Side-chain swaps in a nanobody designed against a Eubacteriales N-acetyltransferase

Target, an N-acetyltransferase from Eubacteriales: MEWNVEENRLYSQEENGELIAEATFERKENGDININHVYVNPKMRGQSLADKTMKAMVDYLREEGCKATATCTYADSWFDKNKELCKDILSKYKEM

Starting nanobody (VHH), numbered sequentially along the chain: EVQLVESGGGLVQAGGSLRLSCVASGITFSKYTRAWYRQPPGNERDWVATIGRNTIYYADSVKGRFTVSRDNAKNTLYLQMNSLEPEDTATYYCWDNRREIWGQGTLVTVSS

This is the structural model for those sequences.
Amino acid sequence: MEWNVEENRLYSQEENGELIAEATFERKENGDININHVYVNPKMRGQSLADKTMKAMVDYLREEGCKATATCTYADSWFDKNKELCKDILSKYKEM
Amino acid sequence: EVQLVESGGGLVQAGGSLRLSCVASGITFSKYTRAWYRQPPGNERDWVATIGRNTIYYADSVKGRFTVSRDNAKNTLYLQMNSLEPEDTATYYCWDNRREIWGQGTLVTVSS
């Protein structure tokens, strides 16, 4: 699965341009990235696409040297379930 | 252990320029996101600018006057401050996002 990064989104598309999955985010003053939405194409449910999207976001965060917060409910829950694996990129400063 | 040390502060007349440095010691990663903050006398710490691996962004109050850069070979972050105003008077701090640590600060005083 190939991931593309833009200023405020990380996404994957089919060859025909149809969106497969996407995370959107904003950059905070302290350098944290806040994940505010996760989208999965409804036609492709059951392929663990939301989990794959979060794993791609973790890879991006590590490559960029950034920590994360999440206002997206799915992303927040995913980080809570995976907090040991993500300790290096989870921010303690939700309001900074 | 990672430490951040700011330098280059001092007294300067309004309209003048200063360049601040922040040297990081310890394990160095060129992709560390770092930021400048400042604390005016008697006020809270305010954000100035952030530099990531591929991004740079500024507070509105300093856009066009301040420039952040880095020299990865020297593990040094810079803040070039031009057209300084008395309102820029503050202790300037370097912040490392990954380690969540501050430097000790360097004082900038801008006189009328």
């Amino acid at each position: 699965m190939e991931w593309n990064v833009e200023e405020n989104r990380l996404y994957s598309q089919e060859e025909n341009g149809e969106l497969i999955a996407e995370a959107t985010f904003e950059r905070k003053e302290n350098g944290d990235i806040n994940i505010n939405h996760v989208y999965v194409n409804p036609k492709m449910r059951g392929q663990s696409l939301a989990d794959k999207t979060m794993k791609a976001m973790v890879d991006y965060l590590r490559e960029e040297g950034c920590k994360a917060t999440a206002t997206c409910t799915y992303a927040d829950s995913w980080f809570d379930k995976n907090k040991e694996l993500c300790k290096d990129i989870l921010s303690k400063y939700k309001e900074m | 252990e990672v430490q951040l040390v700011e330098s280059g502060g001092g007294l300067v007349q309004a309209g003048g320029s200063l360049r601040l440095s922040c040297v990081a010691s310890g394990i160095t990663f060129s992709k560390y996101t770092r930021a400048w903050y400042r604390q005016p006398p008697g006020n809270e710490r305010d954000w100035v600018a952030t530099i990531g691996r591929n991004t740079i962004y500024y507070a509105d109050s300093v856009k066009g006057r301040f420039t952040v850069s880095r020299d990865n070979a020297k593990n040094t972050l810079y803040l070039q401050m031009n057209s300084l105003e008395p309102e820029d008077t503050a202790t300037y701090y370097c912040w490392d996002n990954r380690r969540e640590i501050w430097g000790q600060g360097t004082l900038v005083t801008v006189s009328s």

All structures here are predicted, and the binding outcomes are computed from them rather than measured.

Trial 1 applies R53S/N97D to the starting design, the initial baseline. In CDR2, Arg53 forms a salt bridge with target Glu63; in CDR3, Asn97 hydrogen-bonds to target Asp32 and the backbones of Asn30 and Lys67. The pair is predicted to impair binding strongly, and no reliable complex emerges. Serine gives up the salt bridge and aspartate would face another acid, so either could be responsible.

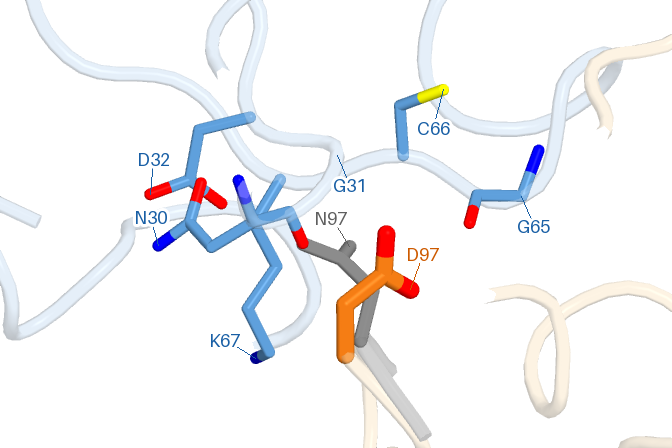
N97D laid onto the earlier pose near target Asn30, Asp32 and Lys67, with the old side chain gray, the new one orange and target residues blue. These views use one predicted model apiece and draw its polar contacts as dashes; only those that persist from model to model count as bonds in the text.

Trial 2 makes T33P/G52S. Thr33 in CDR1 rests against target Gly31, while Gly52 in CDR2 has no lasting contact. Binding is predicted to be impaired, and the nanobody's placement becomes uncertain. Both swaps restrict the backbone, but the contacts offer no clear explanation.

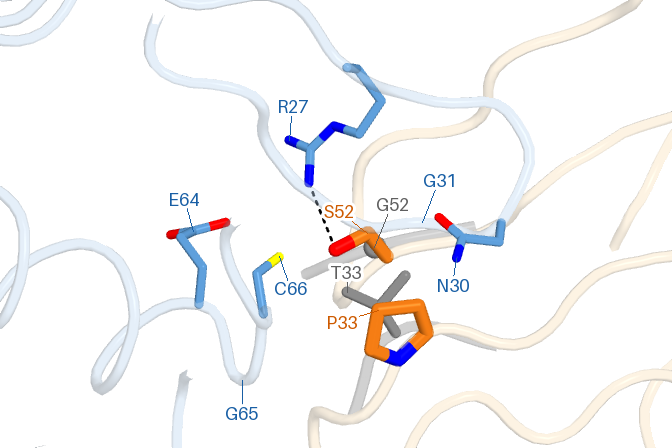
T33P and G52S with target Arg27, Gly31 and Glu64.

Trial 3, T55E/N97H, changes Thr55, which lies against target Arg27, and the hydrogen-bonding Asn97. The swaps are predicted to impair binding severely, leaving no dependable model. Histidine may not reproduce the amide's hydrogen bonds, and glutamate, though suited to Arg27, adds negative charge to a loop that also faces target Glu63 and Glu64.

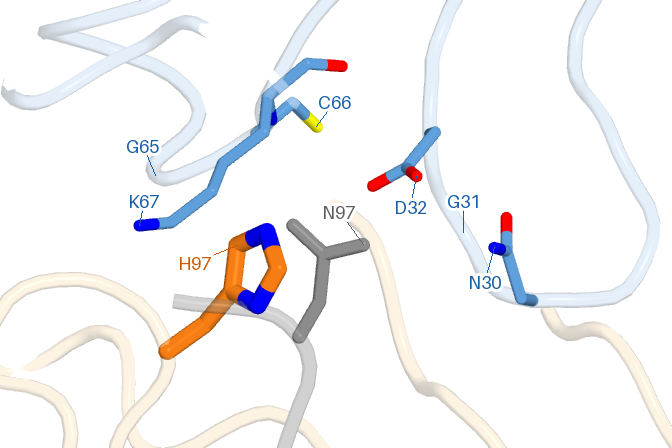
N97H with target Asn30, Asp32 and Lys67.

Trial 4, T33P/G52S/N54H, repeats the second trial's pair and also replaces Asn54, which hydrogen-bonds to target Glu64. This combination is predicted to improve binding and becomes the baseline. Pro33 stays against target Gly31, Ser52 grazes Arg27, Glu64 and Cys66, and His54 both bonds to Glu64 and leans on it. Binder Glu100 gains a salt bridge with target Lys67, while Asn97 loses some contact. Only N54H separates this from trial 2, so histidine helps in this setting, perhaps by adding ring contact to a hydrogen bond.

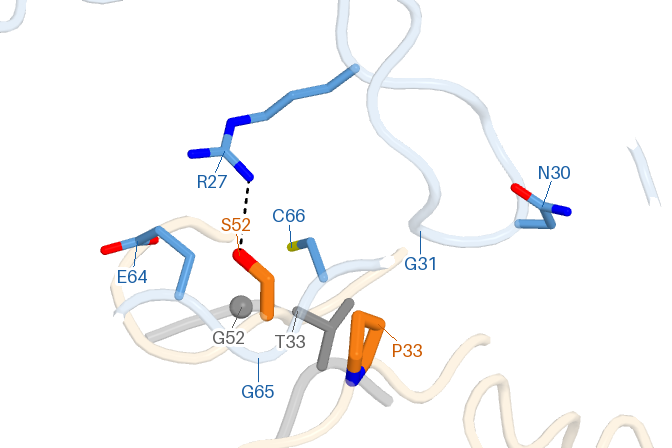
T33P and G52S beside target Gly31, Glu64 and Cys66.

In trial 5, P33T/E100L, Pro33 starts against target Gly31, and Glu100 in CDR3 pairs with target Lys67 and touches Tyr93. Binding is predicted to be greatly impaired, with no settled arrangement of the chains. Threonine was accommodated in the starting design, so suspicion falls on leucine, which cannot form the salt bridge, although the effects are not separated.

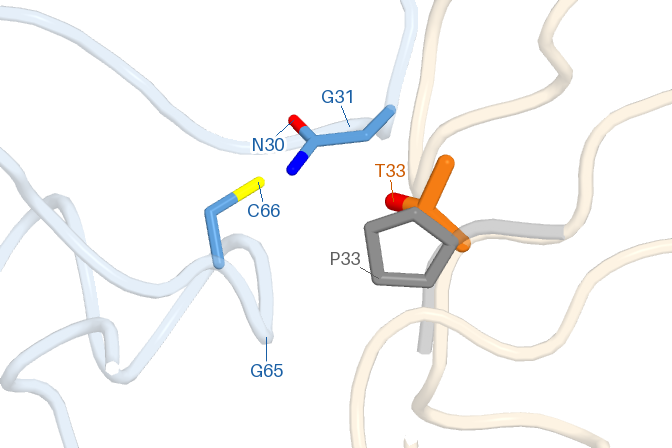
P33T laid onto the earlier pose near target Asn30, Gly31 and Gly65.

Trial 6, P33A/H54N, alters the residues touching target Gly31 and Glu64. Predicted binding is essentially unchanged, and the baseline stays. Ala33 makes a backbone hydrogen bond to target Gly65, using an NH that proline lacks, and Asn54 bonds to Glu64 through side chain and backbone. These bonds and others gained nearby may offset the lost ring contacts, so histidine is not indispensable.

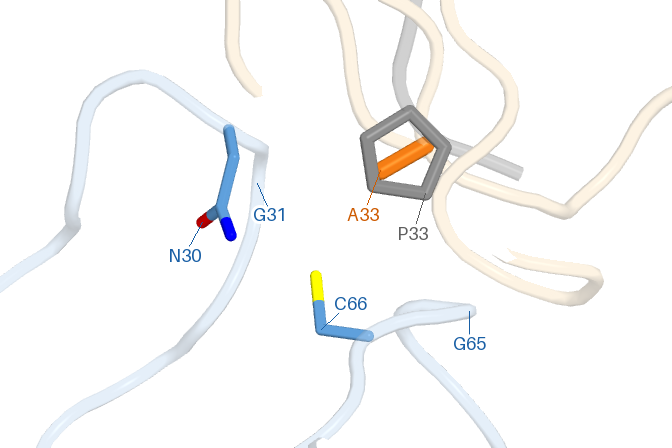
P33A with target Gly31, Gly65 and Cys66.

Trial 7 introduces P33L/S52D/R98Y. Pro33 meets target Gly31, Ser52 lies at the edge of Glu64, and Arg98 only brushes target Lys67 and Asp88. The set is predicted to impair binding sharply and yields no trustworthy complex. Leucine may crowd a site so far filled by small residues, and aspartate could repel Glu64. The tyrosine's part is unknown.

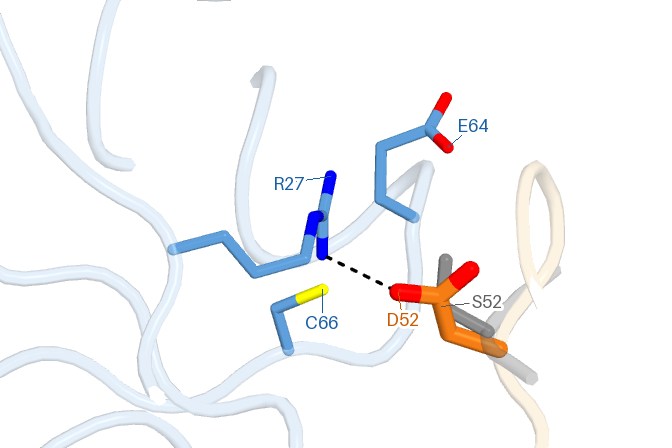
S52D with target Arg27, Glu64 and Cys66.

Trial 8, P33A/H54N/Y57R, adds to the sixth trial's pair a swap of CDR2 Tyr57, which lies along target Arg27 and Lys28 and hydrogen-bonds to the Lys28 backbone. Predicted binding is heavily impaired, and the docking is unresolved. Because the pair alone was neutral, the loss traces to Y57R, which probably suffers from trading an aromatic ring for a positive charge beside basic residues.

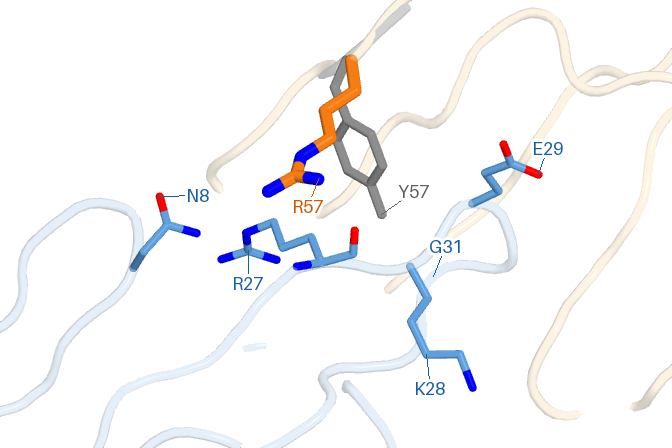
Y57R laid onto the earlier pose near target Arg27, Lys28 and Glu29.

Trial 9 makes K31R/Y32R/R98Y. In CDR1, Lys31 skims target Arg62, Glu64 and Gly65, and Tyr32 rests on Gly65; Arg98 is peripheral. The swaps are predicted to impair binding substantially, with no credible placement. Loss of the Tyr32 ring may matter, but such light contacts do not explain so large a change.

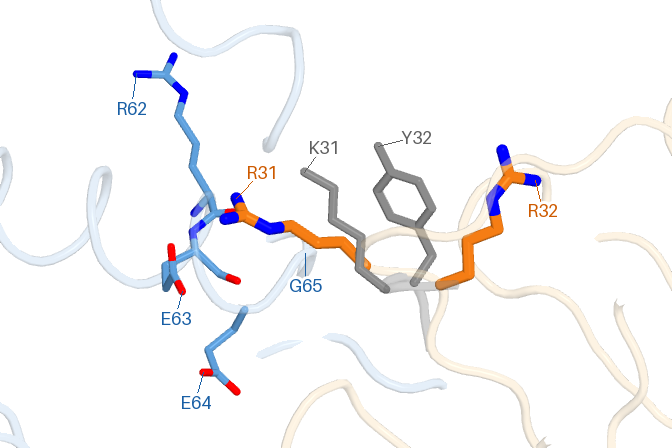
K31R and Y32R laid onto the earlier pose near target Arg62, Glu64 and Gly65.

Trial 10, F29V/Y57F, changes CDR1 Phe29, which has no persistent target contact, and removes the hydroxyl from Tyr57 beside target Arg27 and Lys28. The pair is predicted to improve binding and is carried forward. Val29 also stays clear of the target, while Phe57 lies against Lys28 and Glu29 without the hydrogen bond. Asn97 regains contact with target Gly31, and Thr55 eases away from Arg27. The ring thus seems more important than its hydroxyl, though the gain could come from valine subtly reshaping CDR1.

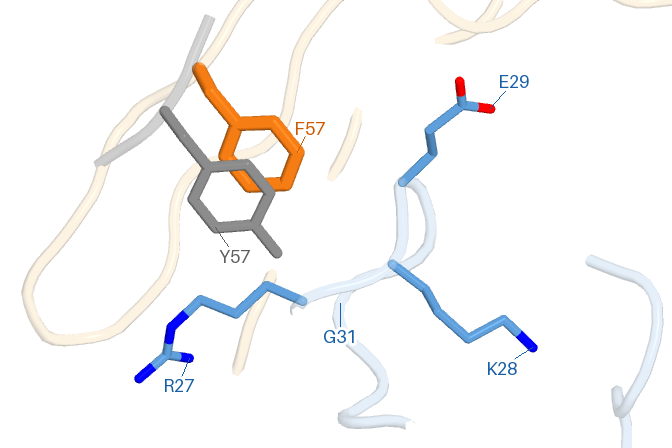
Y57F with target Arg27, Lys28 and Glu29.

Trial 11, P33K/F57E/N97T, replaces Pro33 at target Gly31, Phe57 at Lys28 and Glu29, and Asn97, which bonds to Asn30 and Asp32. A large impairment of binding is predicted, without a well-defined complex. Lysine may be too long for its site, glutamate gives up the ring next to an acid, and threonine may fall short of asparagine's partners.

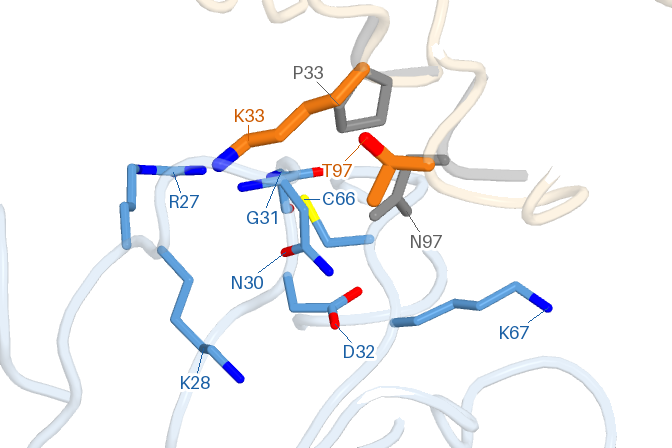
N97T and P33K laid onto the earlier pose near target Asn30, Gly31 and Asp32.

Trial 12, S52Q/T55S, concerns CDR2 residues that now make only glancing contact with target Arg27. It is predicted to impair binding markedly, and the model cannot place the nanobody with confidence. The contacts say little about why, though glutamine may need more room than position 52 offers.

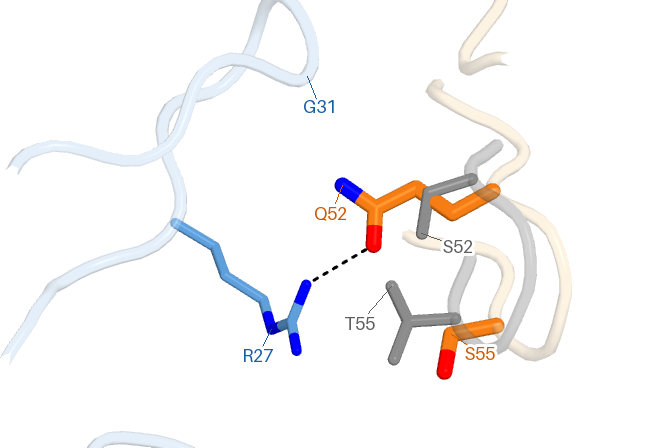
S52Q and T55S with target Arg27 and Gly31.

Trial 13 combines F57Y/N97Y/R98E. Phe57 touches target Lys28 and Glu29, and Asn97 bonds to Asn30 and Asp32. Arg98 makes hydrogen bonds with target Lys67 and Asp88 but holds its positive charge close to that lysine. The combination is predicted to improve binding greatly and becomes the baseline. Tyr57 recovers its earlier contacts, and Tyr97 spreads across target Asn30, Asp32, Lys67 and Tyr93 while keeping a hydrogen bond to Asp32. Glu98 has no stable partner. Binder Tyr32 shifts from target Gly65 to Lys67, and Ser52 now bonds to Glu64. Broader coverage by Tyr97 and relief of repulsion at position 98 are plausible causes, but neither is isolated.

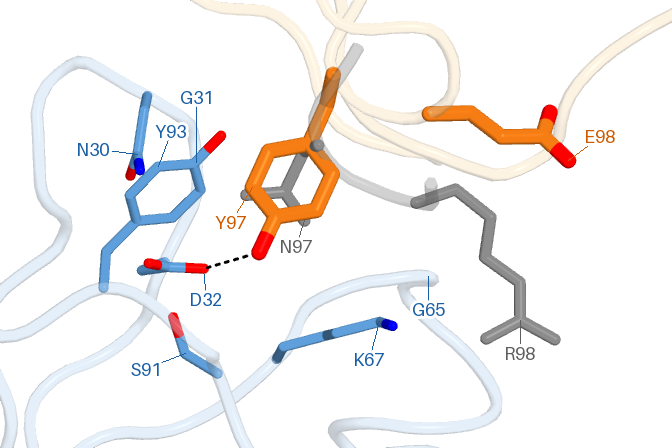
N97Y and R98E with target Asn30, Asp32, Lys67 and Tyr93.

Trial 14 makes R53K/Y57Q/Y97G. Arg53 grips target Glu63 and Glu64 through a salt bridge and hydrogen bonds, Tyr57 covers Arg27 and Lys28, and Tyr97 lies between Asn30 and Tyr93. Binding is predicted to be severely impaired, with no convincing complex. Two interface rings disappear at once, and lysine keeps arginine's charge without its hydrogen-bonding geometry, so several losses probably add up.

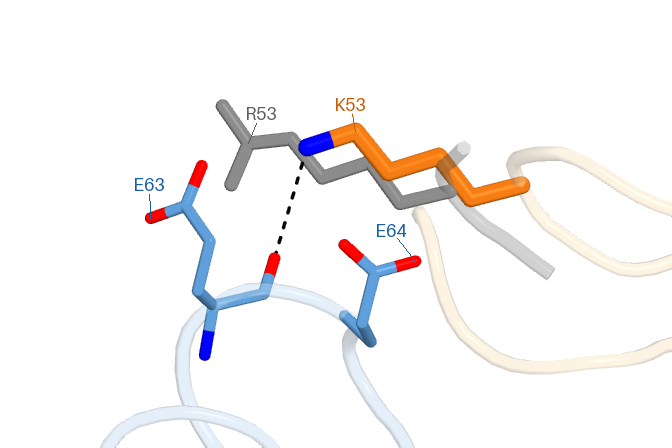
R53K with target Glu63 and Glu64.

In trial 15, K31Y/Y32G/Y57P, the outgoing residues touch target Gly65, Lys67 and the Arg27–Lys28 stretch, respectively. The swaps are predicted to impair binding strongly. The nanobody adopts a different pose, in which none of the new residues keeps hold of the target. Removing both tyrosine rings likely costs contact, and proline may distort the strand leaving CDR2.

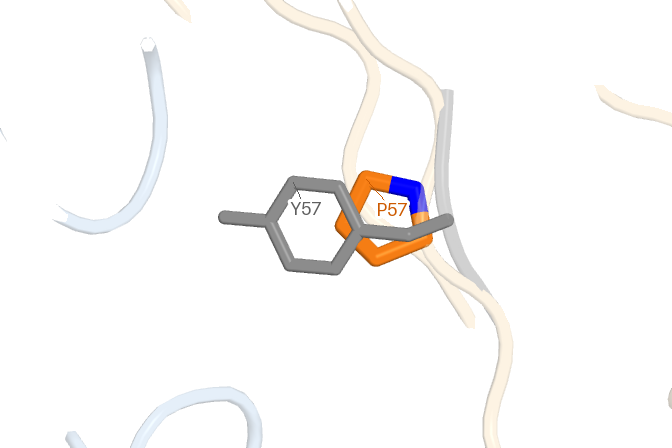
Y57P with the old binder laid onto the new pose, where no target residue is near enough to draw.

Trial 16, S52K/Y57D, replaces Ser52, which bonds to target Glu64, and Tyr57 beside Arg27 and Lys28. Although both new charges look complementary to their neighbors, the pair is predicted to impair binding heavily, and no reliable pose is found. Fit may outweigh charge here: lysine is much longer than serine, and aspartate cannot cover the surface that a ring does.

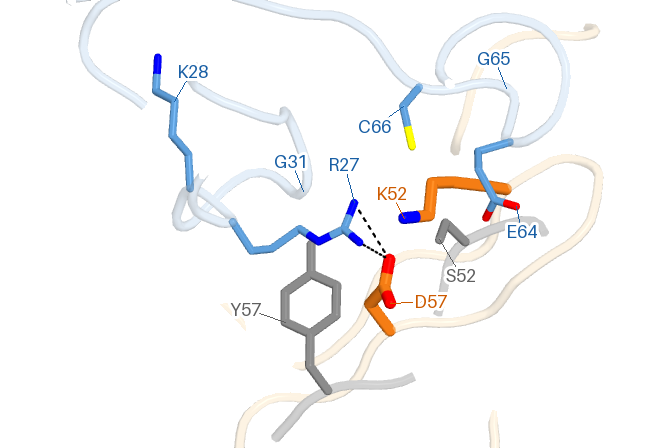
S52K and Y57D with target Arg27, Lys28 and Glu64.

Trial 17 makes Y32H/E100R. Tyr32 rests against target Lys67, while Glu100 now forms a salt bridge with target Lys92 and a hydrogen bond with Tyr93. Predicted binding is again greatly impaired, and the complex is poorly determined. Arginine would turn attraction to Lys92 into repulsion, consistent with a preference for glutamate here, though histidine's smaller ring may contribute.

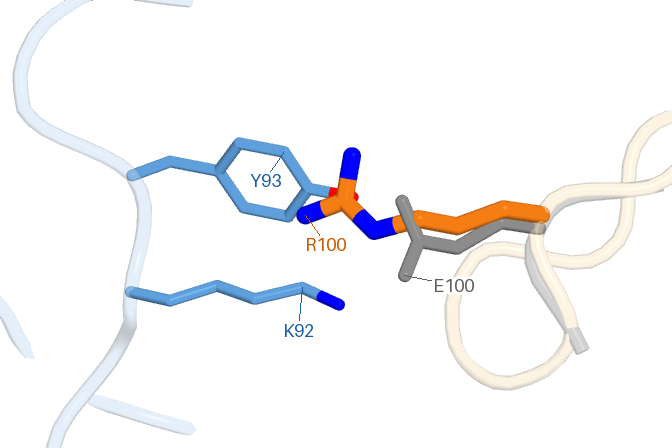
E100R laid onto the earlier pose near target Lys92 and Tyr93.

The best design overall comes from trial 13 and carries F29V/T33P/G52S/N54H/N97Y/R98E. Its interface is modelled with confidence, and it is predicted to bind far better than the starting nanobody.

Final sequence: EVQLVESGGGLVQAGGSLRLSCVASGITVSKYPRAWYRQPPGNERDWVATISRHTIYYADSVKGRFTVSRDNAKNTLYLQMNSLEPEDTATYYCWDYEREIWGQGTLVTVSS

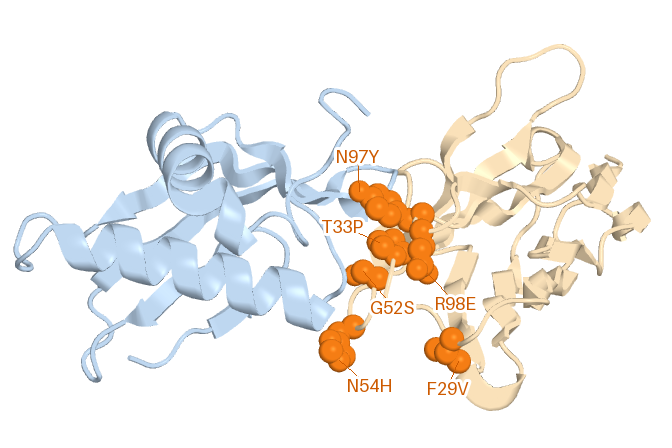
The whole final complex, with the target pale blue, the binder pale orange and side chains that differ from the start as orange spheres.

For this target, the predictions favor a CDR2 that surrounds the helical Glu63 and Glu64 with hydrogen-bond donors: a small serine at 52, arginine at 53 for the salt bridge, histidine at 54 (or asparagine alongside Ala33), and threonine at 55. Position 57 calls for an aromatic ring, tyrosine or phenylalanine, beside target Lys28. Framework Trp47 and Thr50 bond to the backbone of target Glu29, and CDR3 Trp95 touches Asn30, although these positions were never varied.

In CDR3, the predictions favor tyrosine at 97, combining broad contact with a hydrogen bond to target Asp32, together with glutamate rather than arginine at 98 and glutamate at 100 near target Lys67 and Lys92. In CDR1, they favor keeping Tyr32 against target Lys67 and a compact proline or alanine at 33, facing target Gly31. They argue against nonaromatic residues at 57, long side chains at 33 or 52, acids facing target Asp32 or Glu64, and loss of the acid at 100. Most of these preferences are inferred from swaps made together, and only Y57R is isolated as harmful to predicted binding.